The binder covers a patch on the target where helices and a short loop present aromatic and aliphatic side chains among charged and polar ones. The target is the HTH-type transcriptional regulator MalT from Micromonospora, possibly just one domain of it, and the binder is a nanobody.

Target sequence: MSDLVRGADERRADEPPKRPAGPERTLDEPLTERELTILRYLQSILSNVEIASELSLSVNTVKTHVRNIYRKLDATRRREAVRRARELRLI

Starting binder sequence: QVQLQESGGGLVQPGGSLTLSCAASGYGDVIILMGWFRQAPGKENEGVAAIVFKKNMETYADSVKGRFTISRDNAKDTVYLRMNSLKPEDTAIYYCASLGQDQDLPYLWMYWGQGTQVTVSS

Here is the predicted structure of the unmutated complex.
């Protein structure tokens, strides 16, 4: 099972893939490019308001994308969504 | 290639202070934010603090508000975590993390340091 949160095993710096998320597992409904961008921010401690400010989006738009991300990843909260996304190599 | 180098961890008494630093290198165009996570033995990793580079906006976990201050050297890709009024509960490995864009990649990625131990004696 993937370790989505940094622990002792993840001391080495992770290297990003040269290409976007791997093909090992696919979602029934794939994430859009905007959803992938927001998902990368969800790894941080930033709130939806703070993410909206960074992306020059309304808070309501970010909330809609986050809701869609959770649905597509079958997650109910941020930590779970990030964990699932890392298991699928989306991030 | 992006690298994050942490320093400043150590042993401190309750009520004491420590300052952690994290230097980033290898970024091309953009660093969005840098921040700190921590992991205590047997617990999940948790966010501690972050600073967003564009606006120097600081954000903190509730458990550290008023005690910890994140700051940035505006001339460098270096952030600091000043930790005051330390408690035994703050004992953990502290990891620097950065959301940014490697000079060779067309997308943002979250990078992690190797961690530095902070121990607050009880």

Every structure and outcome here reflects how a prediction model sees the interface, and none was measured in a lab. Residues are numbered sequentially along each chain, not by an antibody scheme. Each step edits the binder and is compared with the running best, initially the starting design.

## Step 1

Q: What comes of histidine in place of Val52, tyrosine in place of Met57 and glutamine in place of Leu108?

A: Predicted binding is greatly reduced. Beforehand, CDR2's Val52 and Met57 cover target Leu46, Glu54 and Glu50, while CDR3's Leu108 rests on target Tyr41. Losing nonpolar packing may matter, but the variant cannot be placed reliably.

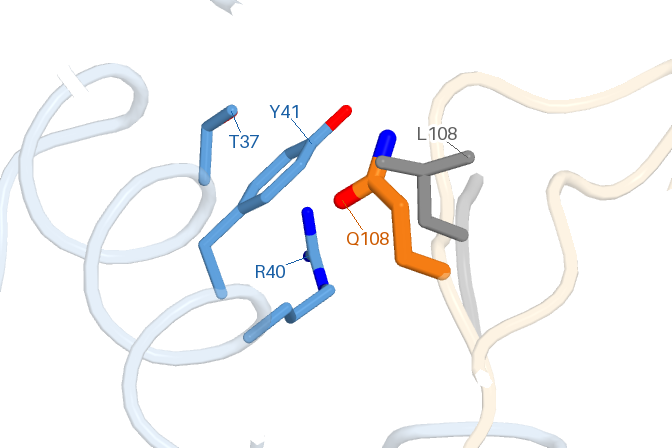
Glutamine in place of Leu108 near target Arg40 and Tyr41, with the old side chain gray, the new one orange and target residues blue. Throughout, dashed lines are the polar contacts of just the one model drawn; only those that persist from model to model count as bonds in the text.

## Step 2

Q: What about histidine in place of Val52, tyrosine in place of Lys54 and valine in place of Leu105?

A: The variant is predicted to bind far worse, and its position is uncertain. The rings may crowd CDR2 near target Leu46 and Glu54, while valine shortens a CDR3 side chain that reached target Pro16 and Lys18.

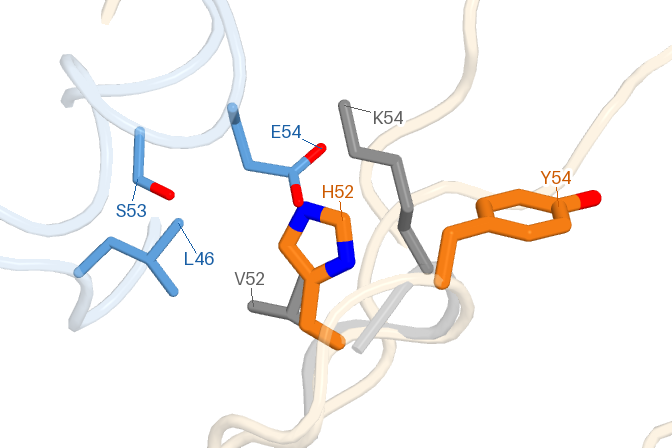
Histidine in place of Val52 and tyrosine in place of Lys54, overlaid on the earlier pose near target Leu46, Ser53 and Glu54.

## Step 3

Q: How does the binder fare with arginine in place of Lys54 and threonine in place of Lys55?

A: It is less likely to bind, by the model. Arginine gains a salt bridge to target Glu54, but threonine drops lysine's hydrogen bond to target Ser53. The binder shifts, and CDR3 loses contacts with target Pro17, which may outweigh the gain.

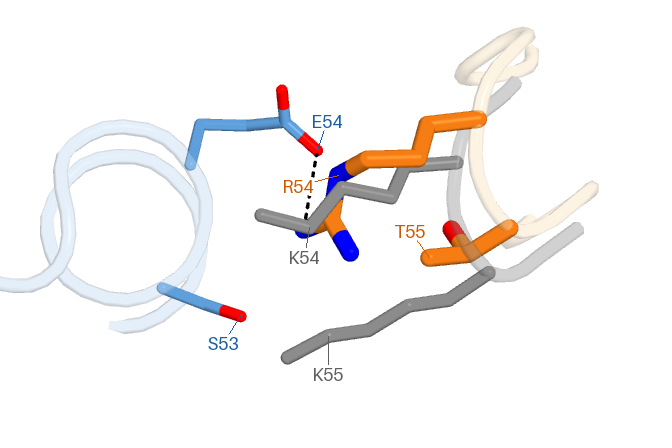
Arginine in place of Lys54 and threonine in place of Lys55, beside target Ser53 and Glu54.

## Step 4

Q: What follows from glutamate in place of Leu33, isoleucine in place of Val52 and valine in place of Thr59?

A: The set is predicted to be very harmful, leaving no dependable pose. CDR1's Leu33 lay against target Ser44 and Leu46, where burying a charge is probably costly. The CDR2 edits also alter side chains that met target Leu46 and Ile45.

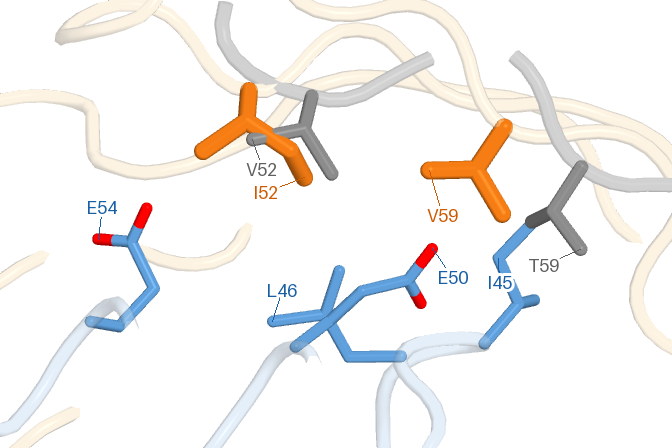
Valine in place of Thr59 and isoleucine in place of Val52, near target Ile45, Leu46, Glu50 and Glu54.

## Step 5

Q: What happens with lysine in place of Ile32 and arginine in place of Lys54?

A: Predicted binding is greatly improved, and both edits enter the running best. In CDR1, Lys32 leans on target Tyr41 as isoleucine did, and binder Leu33 now joins it. Where Lys54 only grazed target Glu54, arginine forms a salt bridge and also hydrogen-bonds to the backbone of target Ser53. Its broad guanidinium group seems suited to these oxygens, although step 3 shows that it does not guarantee a gain.

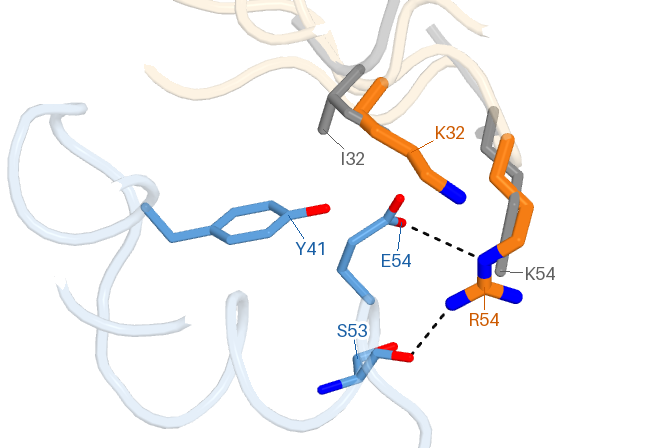
Lysine in place of Ile32 and arginine in place of Lys54, with target Tyr41, Ser53 and Glu54.

## Step 6

Q: What is the effect of serine in place of Ala50, tryptophan in place of Tyr107 and leucine in place of Met110?

A: The variant is far less likely to bind, by the model, and has no clear placement. Binder Tyr107 hydrogen-bonded to the backbone of target Pro17 amid Arg19, Pro20 and Arg40, where tryptophan may fit poorly. Binder Met110's contact with target Gln43 could also suffer.

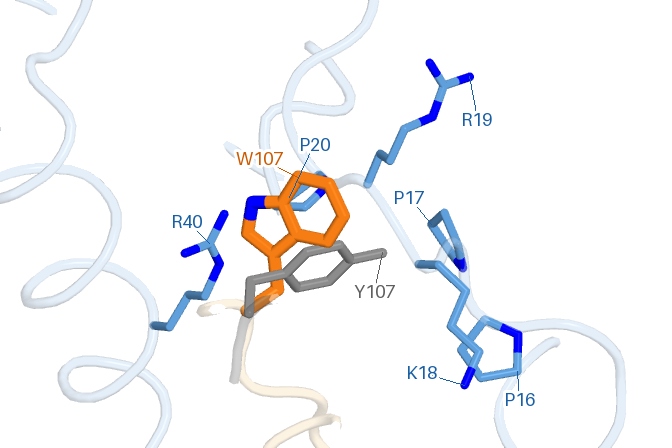
Tryptophan in place of Tyr107, among target Pro17, Arg19, Pro20 and Arg40.

## Step 7

Q: What about lysine in place of Arg54, valine in place of Leu105 and serine in place of Tyr111?

A: Predicted binding is reduced. Lysine gives up arginine's bonds to target Ser53 and Glu54, and the smaller CDR3 side chains no longer hold target Pro16. Either loss could contribute.

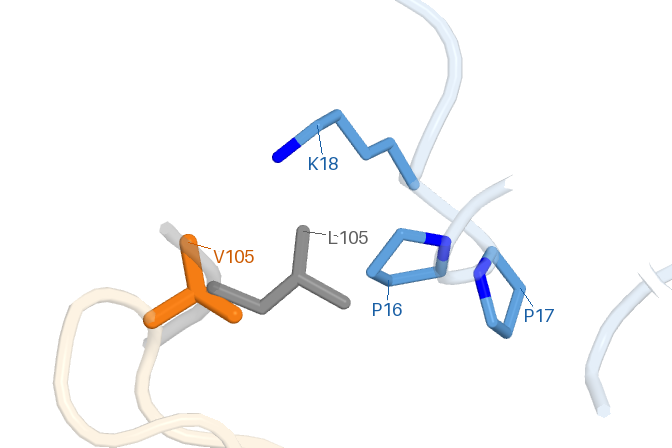
Valine in place of Leu105, beside target Pro16, Pro17 and Lys18.

## Step 8

Q: How do glutamine in place of Leu33 and tryptophan in place of Leu105 fare?

A: Together they are predicted to be very harmful, and no trustworthy pose emerges. Binder Leu33 sat among target Tyr41, Ser44 and Leu46. As in step 4, a polar replacement may suit this largely nonpolar spot badly, though tryptophan's bulk is another possible cause.

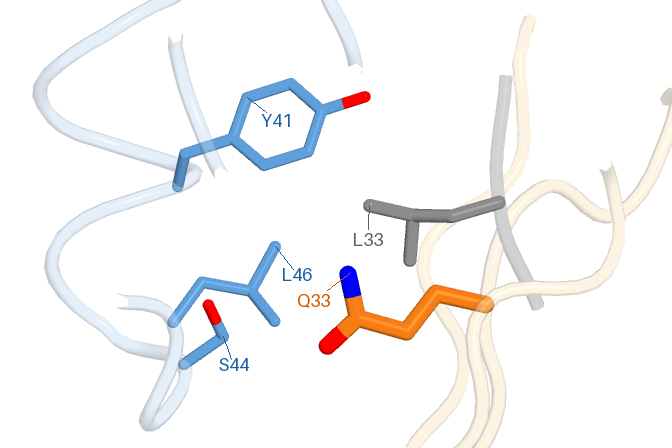
Glutamine in place of Leu33, with target Tyr41, Ser44 and Leu46.

## Step 9

Q: What comes of threonine in place of Glu58, glycine in place of Pro106 and valine in place of Trp109?

A: This design is predicted to bind better and becomes the running best. Trp109's packing on target Pro16, Pro17 and Ile91 disappears and the binder shifts. Binder Thr59, Leu108 and Met110 gain packing on target Glu50, Arg40 and Ser44, respectively. Thr58 brushes target Glu50, so removing a nearby negative charge may help, as may a more flexible CDR3.

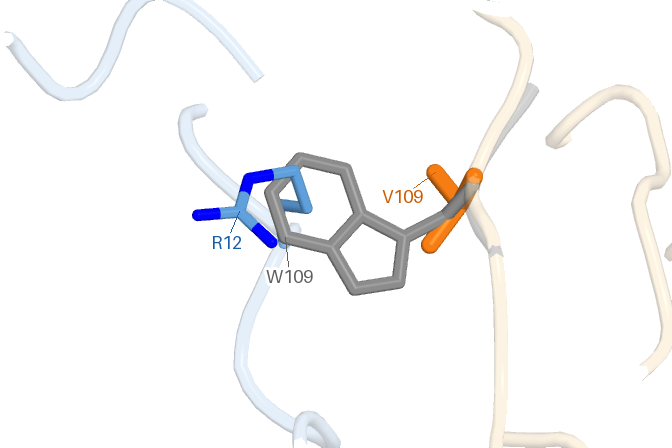
Valine in place of Trp109 near target Arg12, with the old binder overlaid on the new pose.

## Step 10

Q: What happens with tryptophan in place of Ala50, asparagine in place of Thr59 and glutamine in place of Leu99?

A: Predicted binding is sharply reduced, and the new contacts are uncertain. Tryptophan may be too large beside target Ile45, which binder Thr59 also touched. Glutamine puts an amide where CDR3's Leu99 lay on target Arg40 and Tyr41.

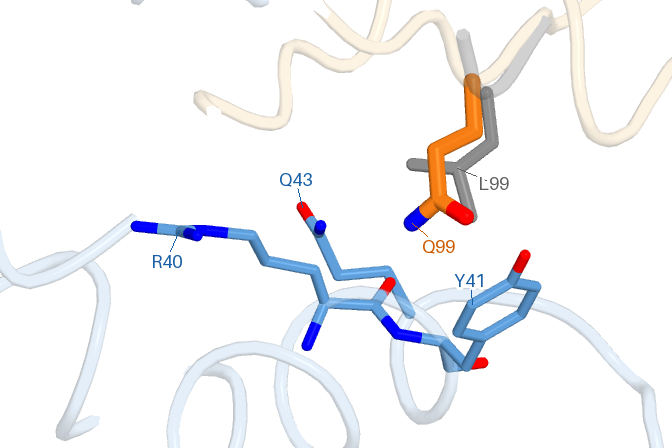
Glutamine in place of Leu99, overlaid on the earlier pose near target Arg40, Tyr41 and Gln43.

## Step 11

Q: What follows from aspartate in place of Thr59, glutamate in place of Asp104 and histidine in place of Leu108?

A: The variant is predicted to bind much worse, with no reliable pose. Thr59 hydrogen-bonded to target Glu50, which aspartate would probably repel. Histidine may also replace leucine poorly against target Arg40 and Tyr41. Binder Asp104 had no lasting contact.

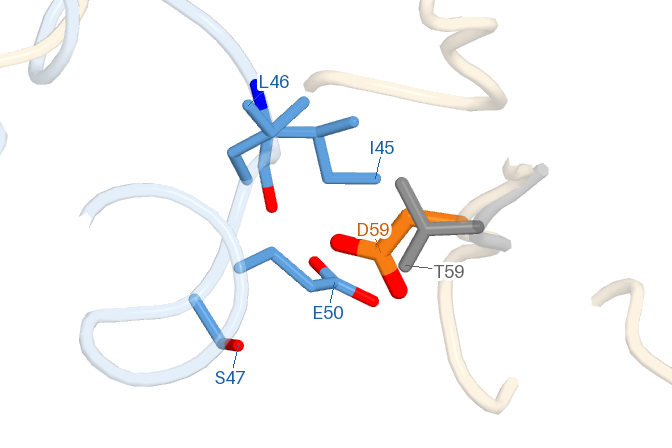
Aspartate in place of Thr59, overlaid on the earlier pose near target Ile45 and Glu50.

## Step 12

Q: What about serine in place of Leu99, glutamate in place of Tyr107 and phenylalanine in place of Leu108?

A: The design is much less likely to bind, by the model, which cannot settle its position. All the replaced residues lay against target Arg40, and the leucines also met target Tyr41. An opposite charge near that arginine apparently cannot make up for the disturbed packing.

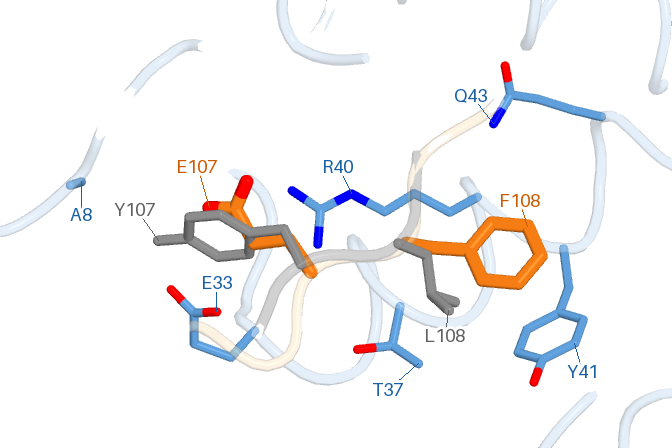
Phenylalanine in place of Leu108 and glutamate in place of Tyr107, overlaid on the earlier pose near target Arg40 and Tyr41.

## Step 13

Q: How do threonine in place of Lys55 and leucine in place of Gln101 fare?

A: The pair is predicted to be helpful and joins the running best. Threonine loses the hydrogen bond to target Ser53 and only skims Glu54, but the pose shifts and binder Val52 regains target Glu54. Binder position 101 makes no steady contact before or after. The contacts explain little here, and the same threonine accompanied a setback in step 3.

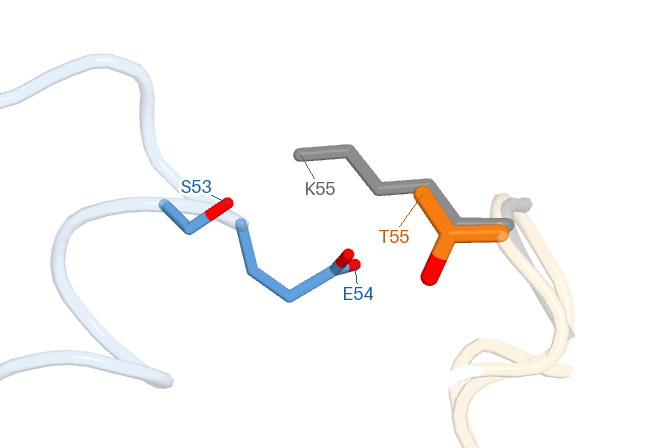
Threonine in place of Lys55, beside target Ser53 and Glu54.

## Step 14

Q: What is the effect of phenylalanine in place of Leu99 and glycine in place of Asp102?

A: Predicted binding is greatly reduced. Phenylalanine still meets target Arg40 and Tyr41, but the binder moves and its Leu33 loses that tyrosine. The ring may be too bulky, or glycine, without touching the target steadily, may loosen CDR3.

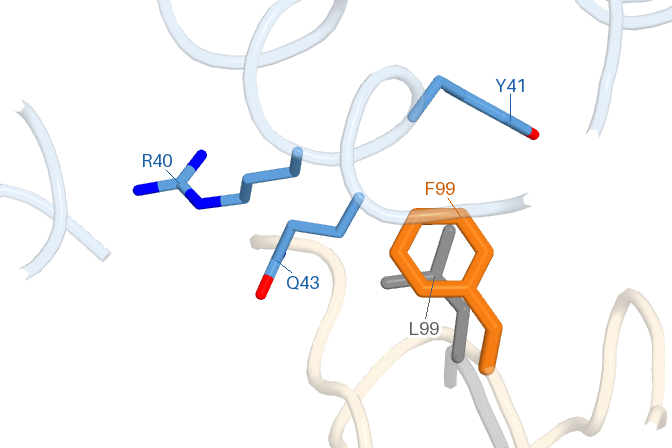
Phenylalanine in place of Leu99, with target Arg40, Tyr41 and Gln43.

## Step 15

Q: What comes of phenylalanine in place of Leu33, glycine in place of Ala50 and serine in place of Leu108?

A: The variant is predicted to bind far worse. In a shifted pose, Phe33 trades target Tyr41 for Ile45, Gly50 only grazes the Ile45 that alanine packed against, and Ser108 leaves target Tyr41 and scarcely reaches Arg40. Uncovering the tyrosine is a plausible cost.

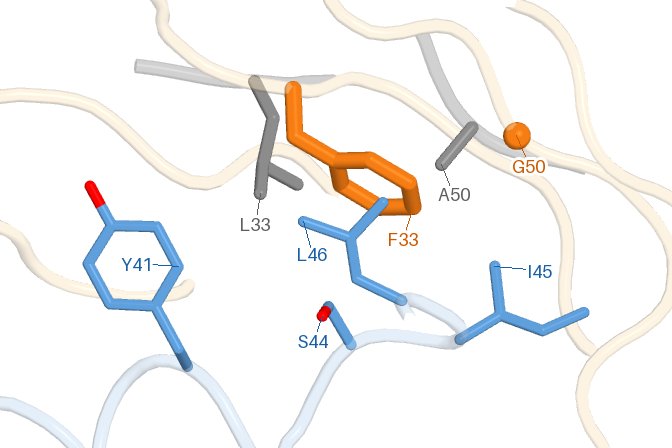
Phenylalanine in place of Leu33 and glycine in place of Ala50, near target Tyr41, Ser44, Ile45 and Leu46.

## Step 16

Q: What happens with tyrosine in place of Thr59, isoleucine in place of Asp102 and threonine in place of Val109?

A: The set is predicted to be very harmful. Tyrosine lies on target Leu46 and Glu50 but loses threonine's Ile45 contact and Glu50 hydrogen bond. Binder Arg54 also loses its bond to target Ser53, suggesting that the ring disturbs CDR2. The other edited positions have no steady contact either way.

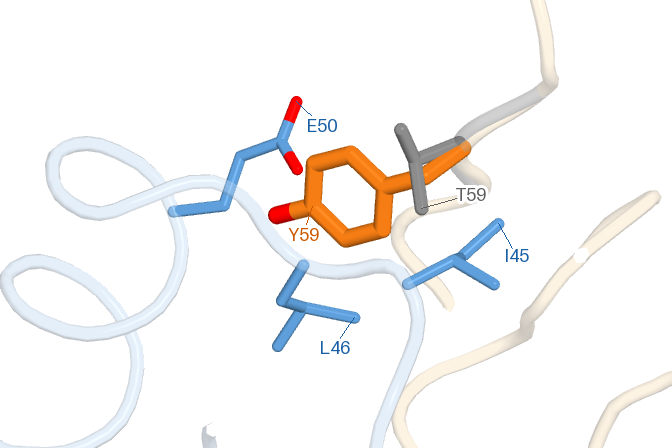
Tyrosine in place of Thr59 near target Ile45, Leu46 and Glu50, with the old binder overlaid on the new pose.

## Step 17

Q: What about valine in place of Leu108 and phenylalanine in place of Tyr111?

A: The variant is far less likely to bind, by the model, and lacks a convincing pose. Since binder Tyr111 had no steady contact, the likelier cause is that valine, shorter and branched nearer the backbone, fits target Arg40 and Tyr41 poorly.

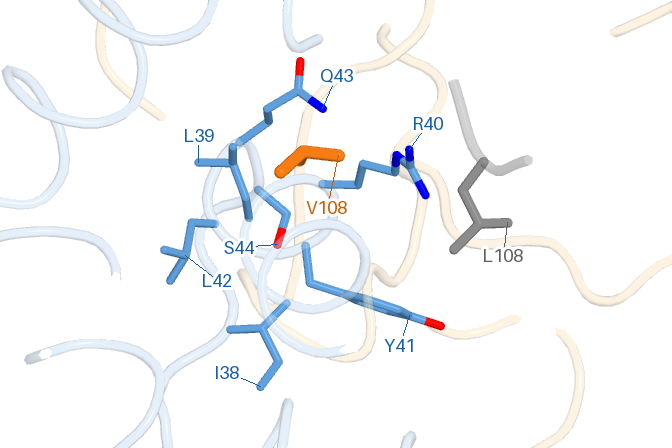
Valine in place of Leu108, overlaid on the earlier pose near target Arg40 and Tyr41.

## Step 18

Q: What follows from glutamate in place of Leu99 and isoleucine in place of Tyr111?

A: Predicted binding is sharply reduced. Glutamate merely brushes target Arg40 and Tyr41, forming no salt bridge, and Ile111 finds no steady partner. The binder shifts, and its Leu33 and Met110 lose target Ser44. Leucine's nonpolar surface seems more useful here than a charge.

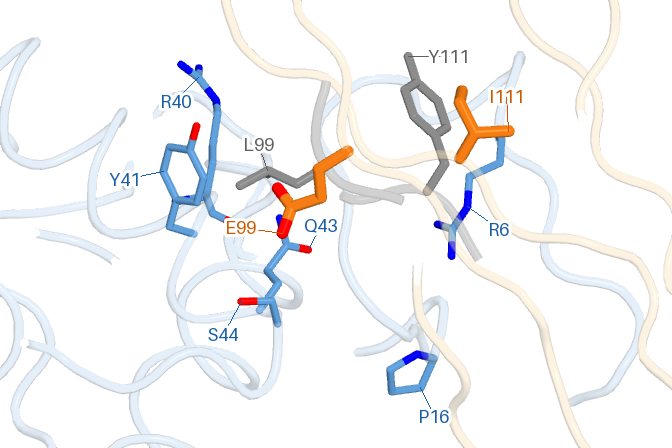
Glutamate in place of Leu99 and isoleucine in place of Tyr111, with target Pro16, Arg40, Tyr41 and Ser44.

## Step 19

Q: How does the binder fare with serine in place of Arg54 and glycine in place of Tyr107?

A: It is predicted to bind much worse. Serine hydrogen-bonds to target Glu54 but lacks arginine's salt bridge and its bond to target Ser53. Glycine removes the ring that rested on target Arg40, and the pose shifts. Both losses may count.

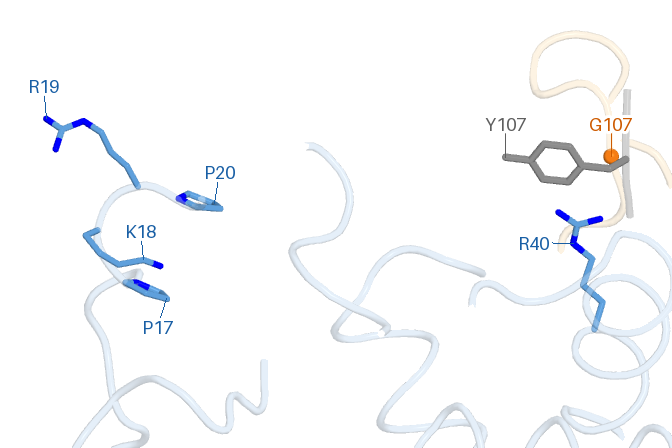
Glycine in place of Tyr107, near target Pro17, Arg19, Pro20 and Arg40.

## The final design

The overall best is the design from step 13, predicted to bind far better than the start, with a confidently modelled interface. It carries Lys32 and Arg54 from step 5, Thr58, Gly106 and Val109 from step 9, and Thr55 and Leu101 from step 13.

Final sequence: QVQLQESGGGLVQPGGSLTLSCAASGYGDVIKLMGWFRQAPGKENEGVAAIVFRTNMTTYADSVKGRFTISRDNAKDTVYLRMNSLKPEDTAIYYCASLGLDQDLGYLVMYWGQGTQVTVSS

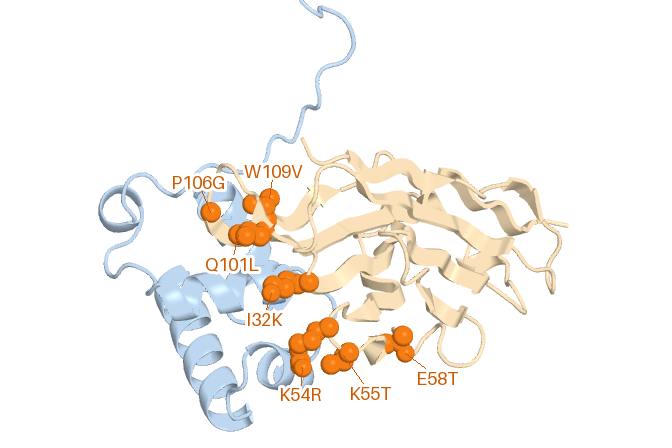
The whole final complex, with the target pale blue, the binder pale orange and side chains that differ from the start as orange spheres.

## What this target wants

The predictions favor medium-sized nonpolar side chains around target Arg40, Tyr41 and the Ser44 to Leu46 loop. Binder Leu33, Leu99 and Leu108 supply them, supported by Tyr107, Met110 and the compact Ala50 and Val52. At the polar edge, they favor binder Arg54 against target Ser53 and Glu54, and a small hydrogen-bonding residue, binder Thr59, against target Glu50. The binder's framework Glu44 and Asn45 hold target Arg79, though neither was varied.

Because edits came in groups, advice on single positions is inference. The predictions disfavor making the three leucines polar, charged, shorter or aromatic, putting bulky rings at binder positions 50, 52 or 59, and placing an acid opposite target Glu50.